Nanobody substitutions against a Bifidobacterium antitoxin

The target was an antitoxin from Bifidobacterium, possibly a single domain of it: MSGTIHADRRYRDETNLLRLVEHLEHAFADASQVDSADALESDRRLFNSVAMEMLQAQESARRLSDEFLSSAPALPWKELRGLRNIIVHQYDEIESHALYESATANVKSLLEQLRPYVATIEDE

The starting binder was a nanobody (VHH) of 119 residues: QVQLQESGGGLVQAGGSLRLSCAASGILVRPAYAAWYRQTPGKQRERIAIIFKFGSTYYVDSVKGRFTISRDDAKNTMYLQMNSLIPEDTAVYYCNLLGDVGSEEQKFWGRGTQVTVSS

Computed backbone of the complex, before any changes:
């Protein structure tokens, strides 16, 4: 068995995409343990977990190449940009309402749109 | 060092079932995901099933409803249950996972197992 198939940009984009999905799934699972932004804010452990997973998802999304983003026009650029905006524009504290909505409704929508890229029939 | 070993492949008649196993040996810190790929001669390898750390699963449409990915964390083993097999499922099947060894994130691949579905 040859293990020397050279991985390059496609390999890195695949890895970052799957990491993005993993962090989004985790953020959604944790945020969904409560039913409101106020409840999330009141649970410091869950709040910090959701915030950290969303930050790690942002980092994974940021590492996706421009080539990948251009080749995937079904990806929801608005939601991807909104993910960054939550983290970048909240300089010294994270607003609980925005975090909760992002980690629940926005993540759910994003995961549905990412689905075709997570399980793929053929690589180009 | 982590090593993956696939087993359970072989020859089966159309309509039949097989269960593939992928056992991991070595030190592996909770993989972010584990996946099955398959490849037919002359085609690129495709990712057909994936299971994430927290249990969500994704499948390509051609196997959805027929194949089920699962894992047993206590045995450090991933499975692919393949039901209602058709000749188009004939391929070499590879397991793959992404995990941390020490402080480094690494992808690991198995050697592959042949599945042949006769009509």
């Amino acid at each position: 068995m040859s293990g020397t198939i050279h991985a390059d940009r496609r390999y890195r984009d695949e890895t970052n995409l799957l990491r993005l999905v993993e962090h989004l799934e985790h953020a959604f699972a944790d945020a969904s343990q409560v039913d409101s932004a106020d409840a999330l804010e009141s649970d410091r452990r869950l709040f910090n977990s959701v915030a950290m997973e969303m930050l790690q998802a942002q980092e994974s999304a940021r590492r996706l190449s421009d080539e990948f983003l251009s080749s995937a026009p079904a990806l929801p650029w608005k939601e991807l940009r909104g993910l960054r905006n939550i983290i970048v524009h909240q300089y010294d504290e994270i607003e609980s309402h925005a975090l909760y909505e992002s980690a629940t409704a926005n993540v759910k929508s994003l995961l549905e749109q990412l689905r075709p890229y997570v399980a793929t029939i053929e690589d180009e | 060092q982590v090593q993956l070993q696939e087993s359970g492949g072989g020859l089966v008649q159309a309509g039949g079932s097989l269960r593939l196993s992928c056992a991991a040996s070595g030190i592996l810190v909770r993989p972010a995901y584990a996946a099955w790929y398959r490849q037919t001669p002359g085609k690129q390898r495709e990712r057909i099933a994936i299971i994430f750390k927290f249990g969500s699963t994704y499948y390509v449409d051609s196997v959805k409803g027929r194949f089920t990915i699962s894992r047993d964390d206590a045995k450090n083993t991933m499975y692919l249950q393949m039901n209602s097999l058709i000749p188009e499922d004939t391929a070499v099947y590879y397991c793959n996972l992404l995990g941390d060894v020490g402080s480094e994130e690494q992808k690991f691949w198995g050697r592959g197992t042949q599945v042949t579905v006769s009509s």

The site was mostly helical, combining the target's acidic E14, E22 and E25, basic R19 and R115, and nonpolar L18, V21 and V118. The binder met it with all three CDR loops and framework residues such as R47. Numbering is sequential along each chain, not by an antibody scheme. All structures and outcomes below were computed, so they are plausible predictions that no measurement has confirmed. Each mutant was made from, and compared with, the best design so far, called the incumbent.

Mutant 1. S103D with E105A, both in CDR3, was strongly disfavored by the calculation and gave no reliable pose. S103 had no lasting target contact, whereas E105 formed a salt bridge with the target's R19. Losing that charge pair was a plausible cause, though the substitutions were not tested separately.

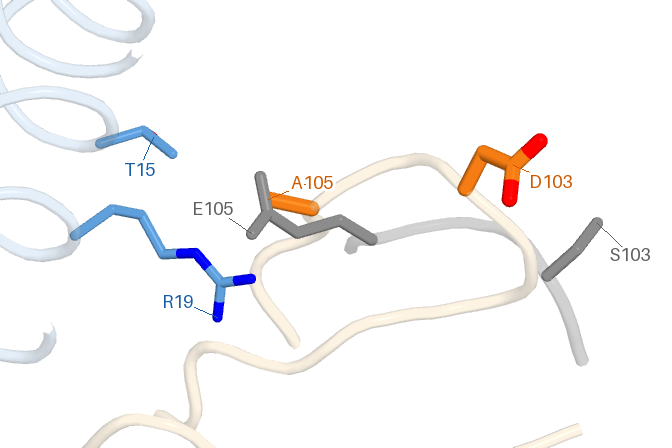
E105A and S103D are shown with target T15 and R19, with old side chains in gray, new ones in orange and target residues in blue. In every panel, a dashed line is a polar contact in that particular model; some don't hold up in repeat predictions, and the text doesn't count them.

Mutant 2. A34L, K53R and K107R together ranked higher and became the incumbent. Position 34 in CDR1 stayed clear of the target, and R53 in CDR2 kept the lysine's salt bridge to target E22. In CDR3, K107 had touched target Y11 and T15, but R107 paired with E14, an acid well suited to arginine's broad, charged tip. The pose shifted: binder Y33 gained a hydrogen bond to E22 and E105 moved against T15, while Y37 lost its hydrogen bond to E14. No substitution could be credited alone.

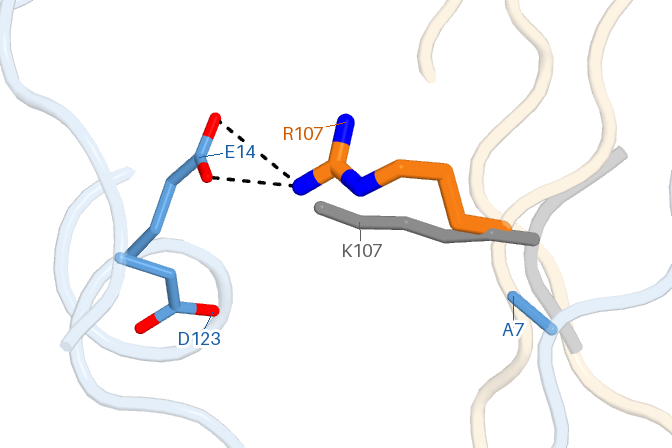
K107R is shown with target A7, E14 and D123, the two binders superimposed.

Mutant 3. R53S, Y58F and R107K ranked far lower, and the model could not place the binder with confidence. Serine gave up the salt bridge to target E22, and lysine replaced the arginine paired with E14. In CDR2, phenylalanine kept the ring that had rested on target V21, R115 and V118, but lacked the hydroxyl that bonded to E25.

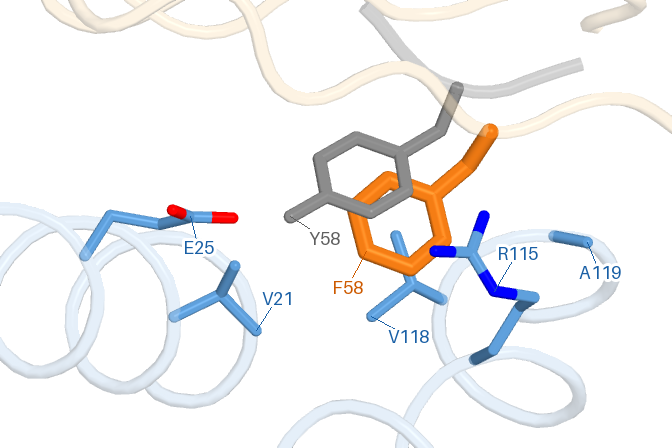
Y58F is shown with target V21, E25, R115 and V118.

Mutant 4. S56D with D100V was predicted to be severely damaging, leaving the pose uncertain. S56 in CDR2 had hydrogen-bonded to target E25, which would probably repel an aspartate. Valine in CDR3 could not reproduce the incumbent's salt bridge from D100 to target R19.

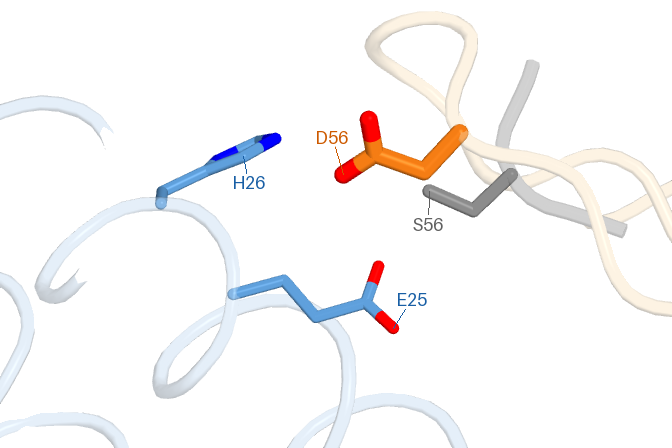
S56D is shown with target E25 and H26.

Mutant 5. Y33E, F52Y and E105A badly underperformed in silico, with no dependable pose. Y33 in CDR1 had lain against target L18, R19 and E22, so glutamate replaced a ring with a negative charge near E22. F52Y added a hydroxyl where CDR2 met the nonpolar L18, V21 and V118, and E105A removed a hydrogen bond to T15. Any of these might have contributed.

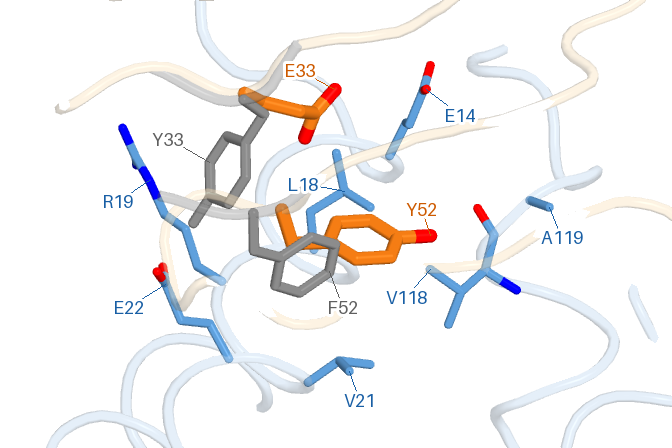
F52Y and Y33E are overlaid on the incumbent's pose with target L18, R19, V21 and E22.

Mutant 6. The calculation disfavored S56I, D100G and R107Q. I56 touched target E25 but could not hydrogen-bond to it, G100 lost the salt bridge to R19, and Q107 rested on Y11 instead of pairing with E14. Binder K64 also came near the like-charged target R115. The new packing apparently did not make up for the lost polar interactions.

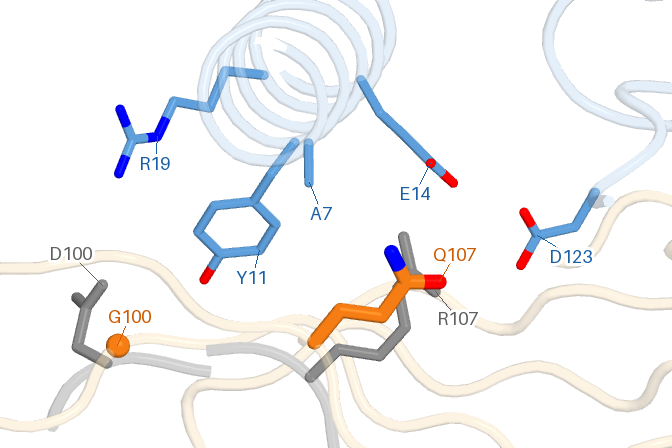
R107Q and D100G are shown with target Y11, E14 and R19.

Mutant 7. F52L with E104D was predicted to be advantageous and was carried forward as the incumbent. F52 had reached target L18, V21, E22 and V118, whereas the smaller leucine touched only E22. E104 in CDR3 had grazed target R9, and D104 made no lasting contact. These reduced contacts did not explain the gain.

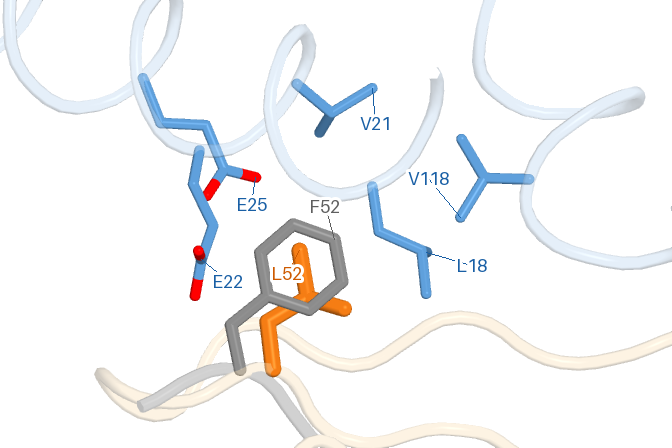
F52L is shown with target L18, V21, E22 and V118.

Mutant 8. F54R with S103D ranked level with the incumbent and was not kept. Arginine lay against target H26 as phenylalanine had, suggesting that this CDR2 position did not need a ring. D103 stayed off the target, and its acceptance here pointed to E105A as the likelier problem in mutant 1.

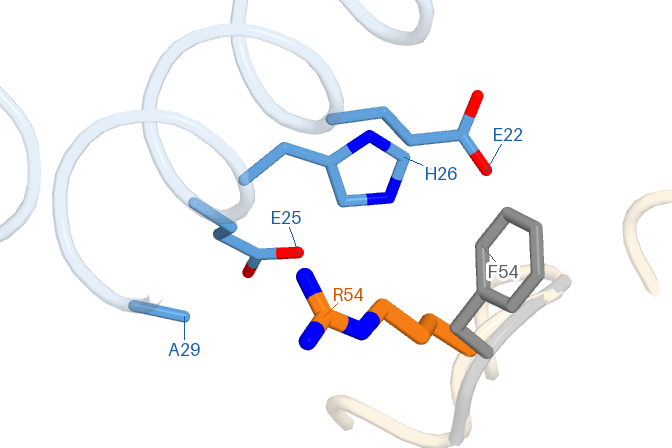
F54R is shown with target E22, E25 and H26.

Mutant 9. Y59Q, S103F and D104T were predicted to be tolerated, without displacing the incumbent. Position 59 in CDR2 only brushed target A119 with either side chain. Positions 103 and 104 had no stable contacts before or after, which probably explained their freedom.

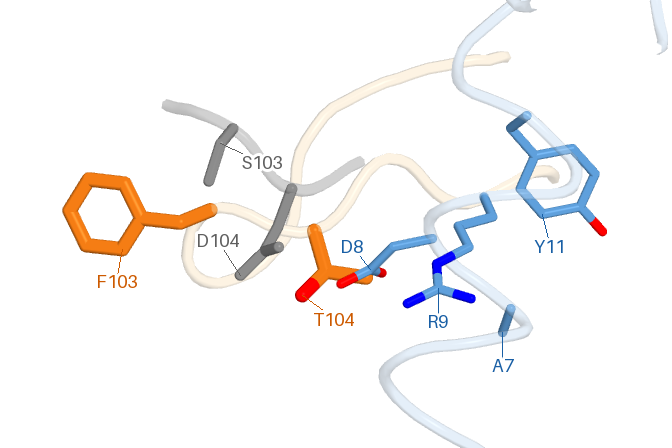
D104T and S103F are shown with target A7, D8, R9 and Y11.

Mutant 10. R53L, E105A and R107K ranked much lower and yielded no trustworthy pose. Leucine relieved the closeness of R53 to the positive target R19, but sacrificed the salt bridge to E22. Alanine removed E105's packing on target R12 and hydrogen bond to T15. Lysine kept the charge at 107 but not the shape of the arginine, which by now bridged target E14 and D123.

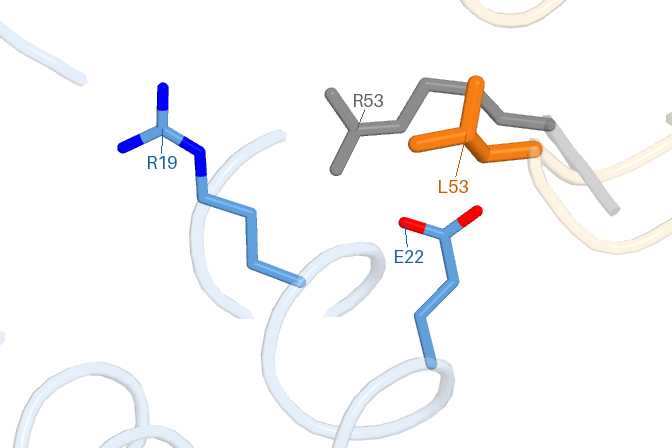
R53L is overlaid on the incumbent's pose with target R19 and E22.

Mutant 11. Y33Q with Y58A was heavily disfavored, and the binder's placement became uncertain. Y33 had packed against target L18 and E22, while Y58 had covered V21, R115, V118 and A119 and hydrogen-bonded to E25. Removing both rings probably stripped away too much of the contact surface.

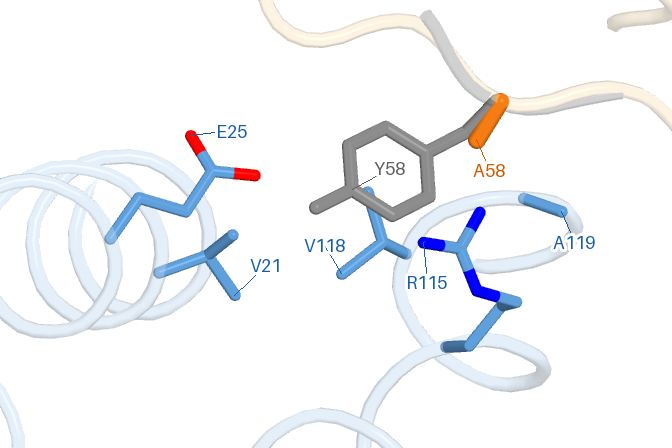
Y58A is overlaid on the incumbent's pose with target V21, E25, R115 and V118.

Mutant 12. S56R, S103T and D104Q underperformed in silico. R56 exchanged serine's hydrogen bond for packing and a salt bridge with target E25, while T103 and Q104 remained off the target. Elsewhere, binder D100 lost its salt bridge to R19. A complementary charge at 56 thus did not ensure a gain, perhaps because arginine was too bulky there.

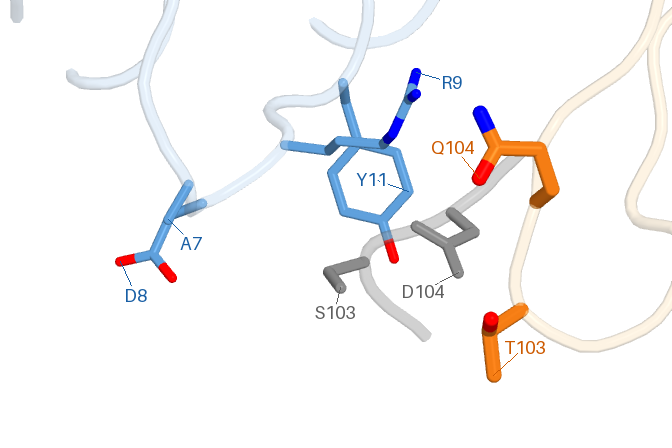
D104Q and S103T are shown with target A7, D8, R9 and Y11.

Mutant 13. Y33F, G102H and S103T left the ranking essentially unchanged and were not adopted. F33 lost the hydrogen bond to target E22 but packed on L18 and R19, suggesting that the ring mattered more than the hydroxyl. H102 and T103 made no stable contacts, though the backbone of binder D104 gained hydrogen bonds to target R12 and T15, which may have compensated.

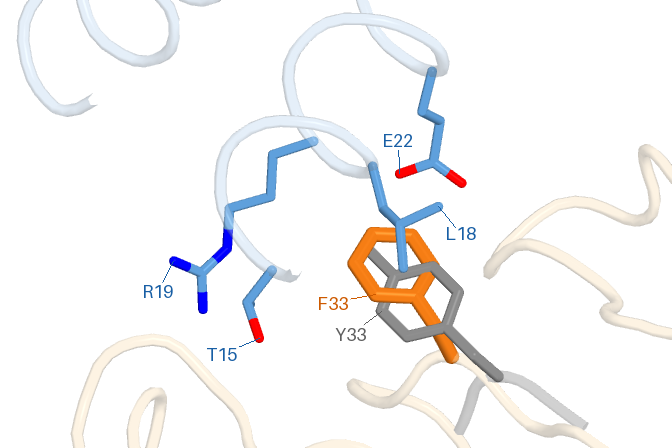
Y33F is shown with target L18, R19 and E22.

Mutant 14. Y33L, S56T and D104G were predicted to be very damaging, with no convincing pose. Leucine lacked the flat ring that had lain on target L18 and E22. Threonine kept a hydroxyl but added a branch beside target E25, and glycine may have loosened CDR3 at a position with no stable contact. Their shares of the loss could not be separated.

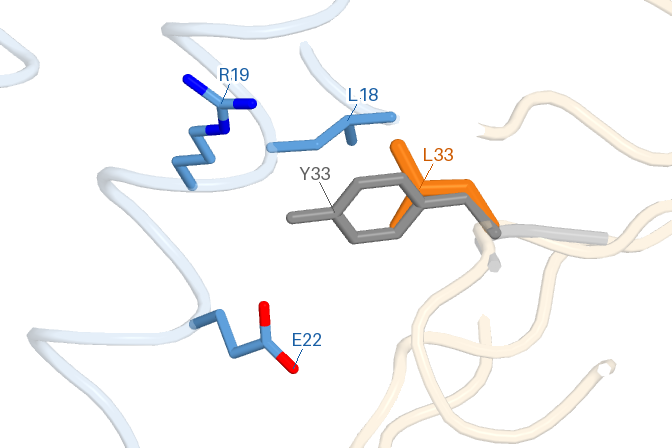
Y33L is shown with target L18, R19 and E22.

Mutant 15. The calculation was indifferent to F54P, D100F and F108L, so the incumbent stayed. P54 only grazed target H26, and position 108 in CDR3 remained off the target. F100 traded the salt bridge to R19 for packing against T15 and R19. The bridge therefore appeared dispensable, at least with a ring in its place.

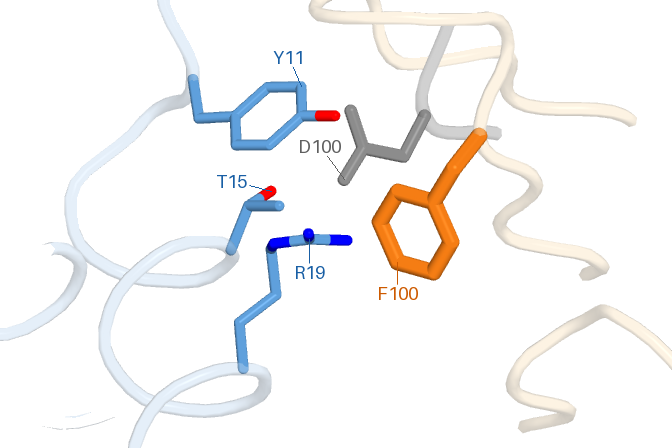
D100F is shown with target Y11, T15 and R19.

Mutant 16. Y58R with D100T fell far below the incumbent in the ranking and had no well-defined pose. Arginine replaced the ring on target V21 and V118 and would have brought positive charge near R115. Threonine offered target R19 neither an opposite charge nor a broad packing surface.

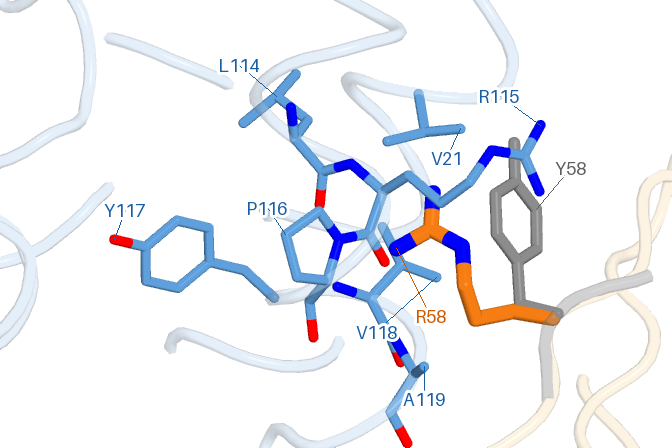
Y58R is overlaid on the incumbent's pose with target V21, R115 and V118.

Mutant 17. Y59P, L98E and R107G were sharply disfavored, and no pose could be assigned reliably. L98 in CDR3 had packed against target E14, so glutamate probably introduced repulsion just as glycine removed the salt bridges from 107 to E14 and D123. Proline at 59, a position that only skimmed target A119, may have distorted the backbone.

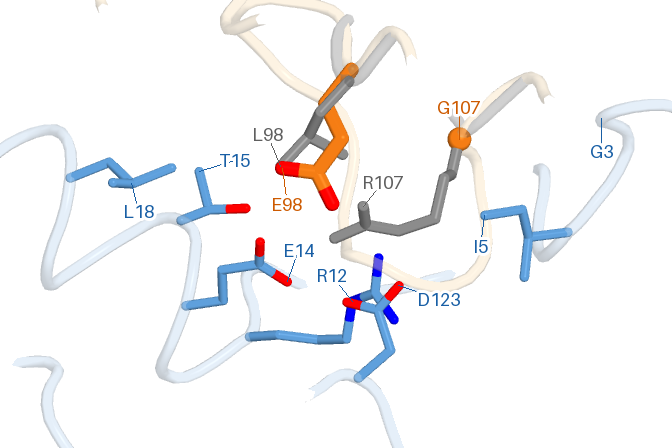
L98E and R107G are overlaid on the incumbent's pose with target E14, L18 and D123.

The best design overall was mutant 7, carrying A34L, F52L, K53R, E104D and K107R. It ranked far higher than the start, and its predicted interface was moderately confident: QVQLQESGGGLVQAGGSLRLSCAASGILVRPAYLAWYRQTPGKQRERIAIILRFGSTYYVDSVKGRFTISRDDAKNTMYLQMNSLIPEDTAVYYCNLLGDVGSDEQRFWGRGTQVTVSS

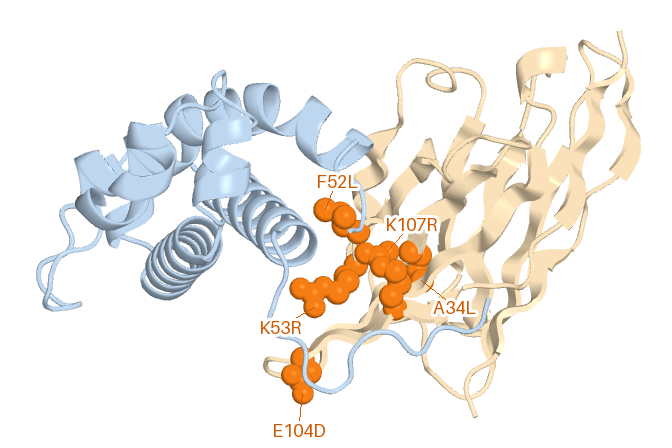
The final complex is shown with the target in pale blue, the binder in pale orange and the side chains that differ from the start as orange spheres.

The predictions favored a binder that met the target's acids with arginines: R47 at E14, R53 at E22, and R107 at E14 and D123. They also favored an aromatic ring at binder position 33 over target L18, and tyrosine at 58 to cover V21 and V118 while hydrogen-bonding to E25. The small, polar S56 suited target E25, E105 suited T15, and either aspartate or phenylalanine at 100 suited R19. Leucine sufficed at 52, and binder positions 54 and 102 to 104 accepted varied side chains.

The predictions argued against placing acids beside target E14, E22 or E25, removing the ring at binder position 33, and replacing R53, S56, Y58, E105 or R107. Because every mutant combined substitutions, these preferences remained inferences from recurring patterns.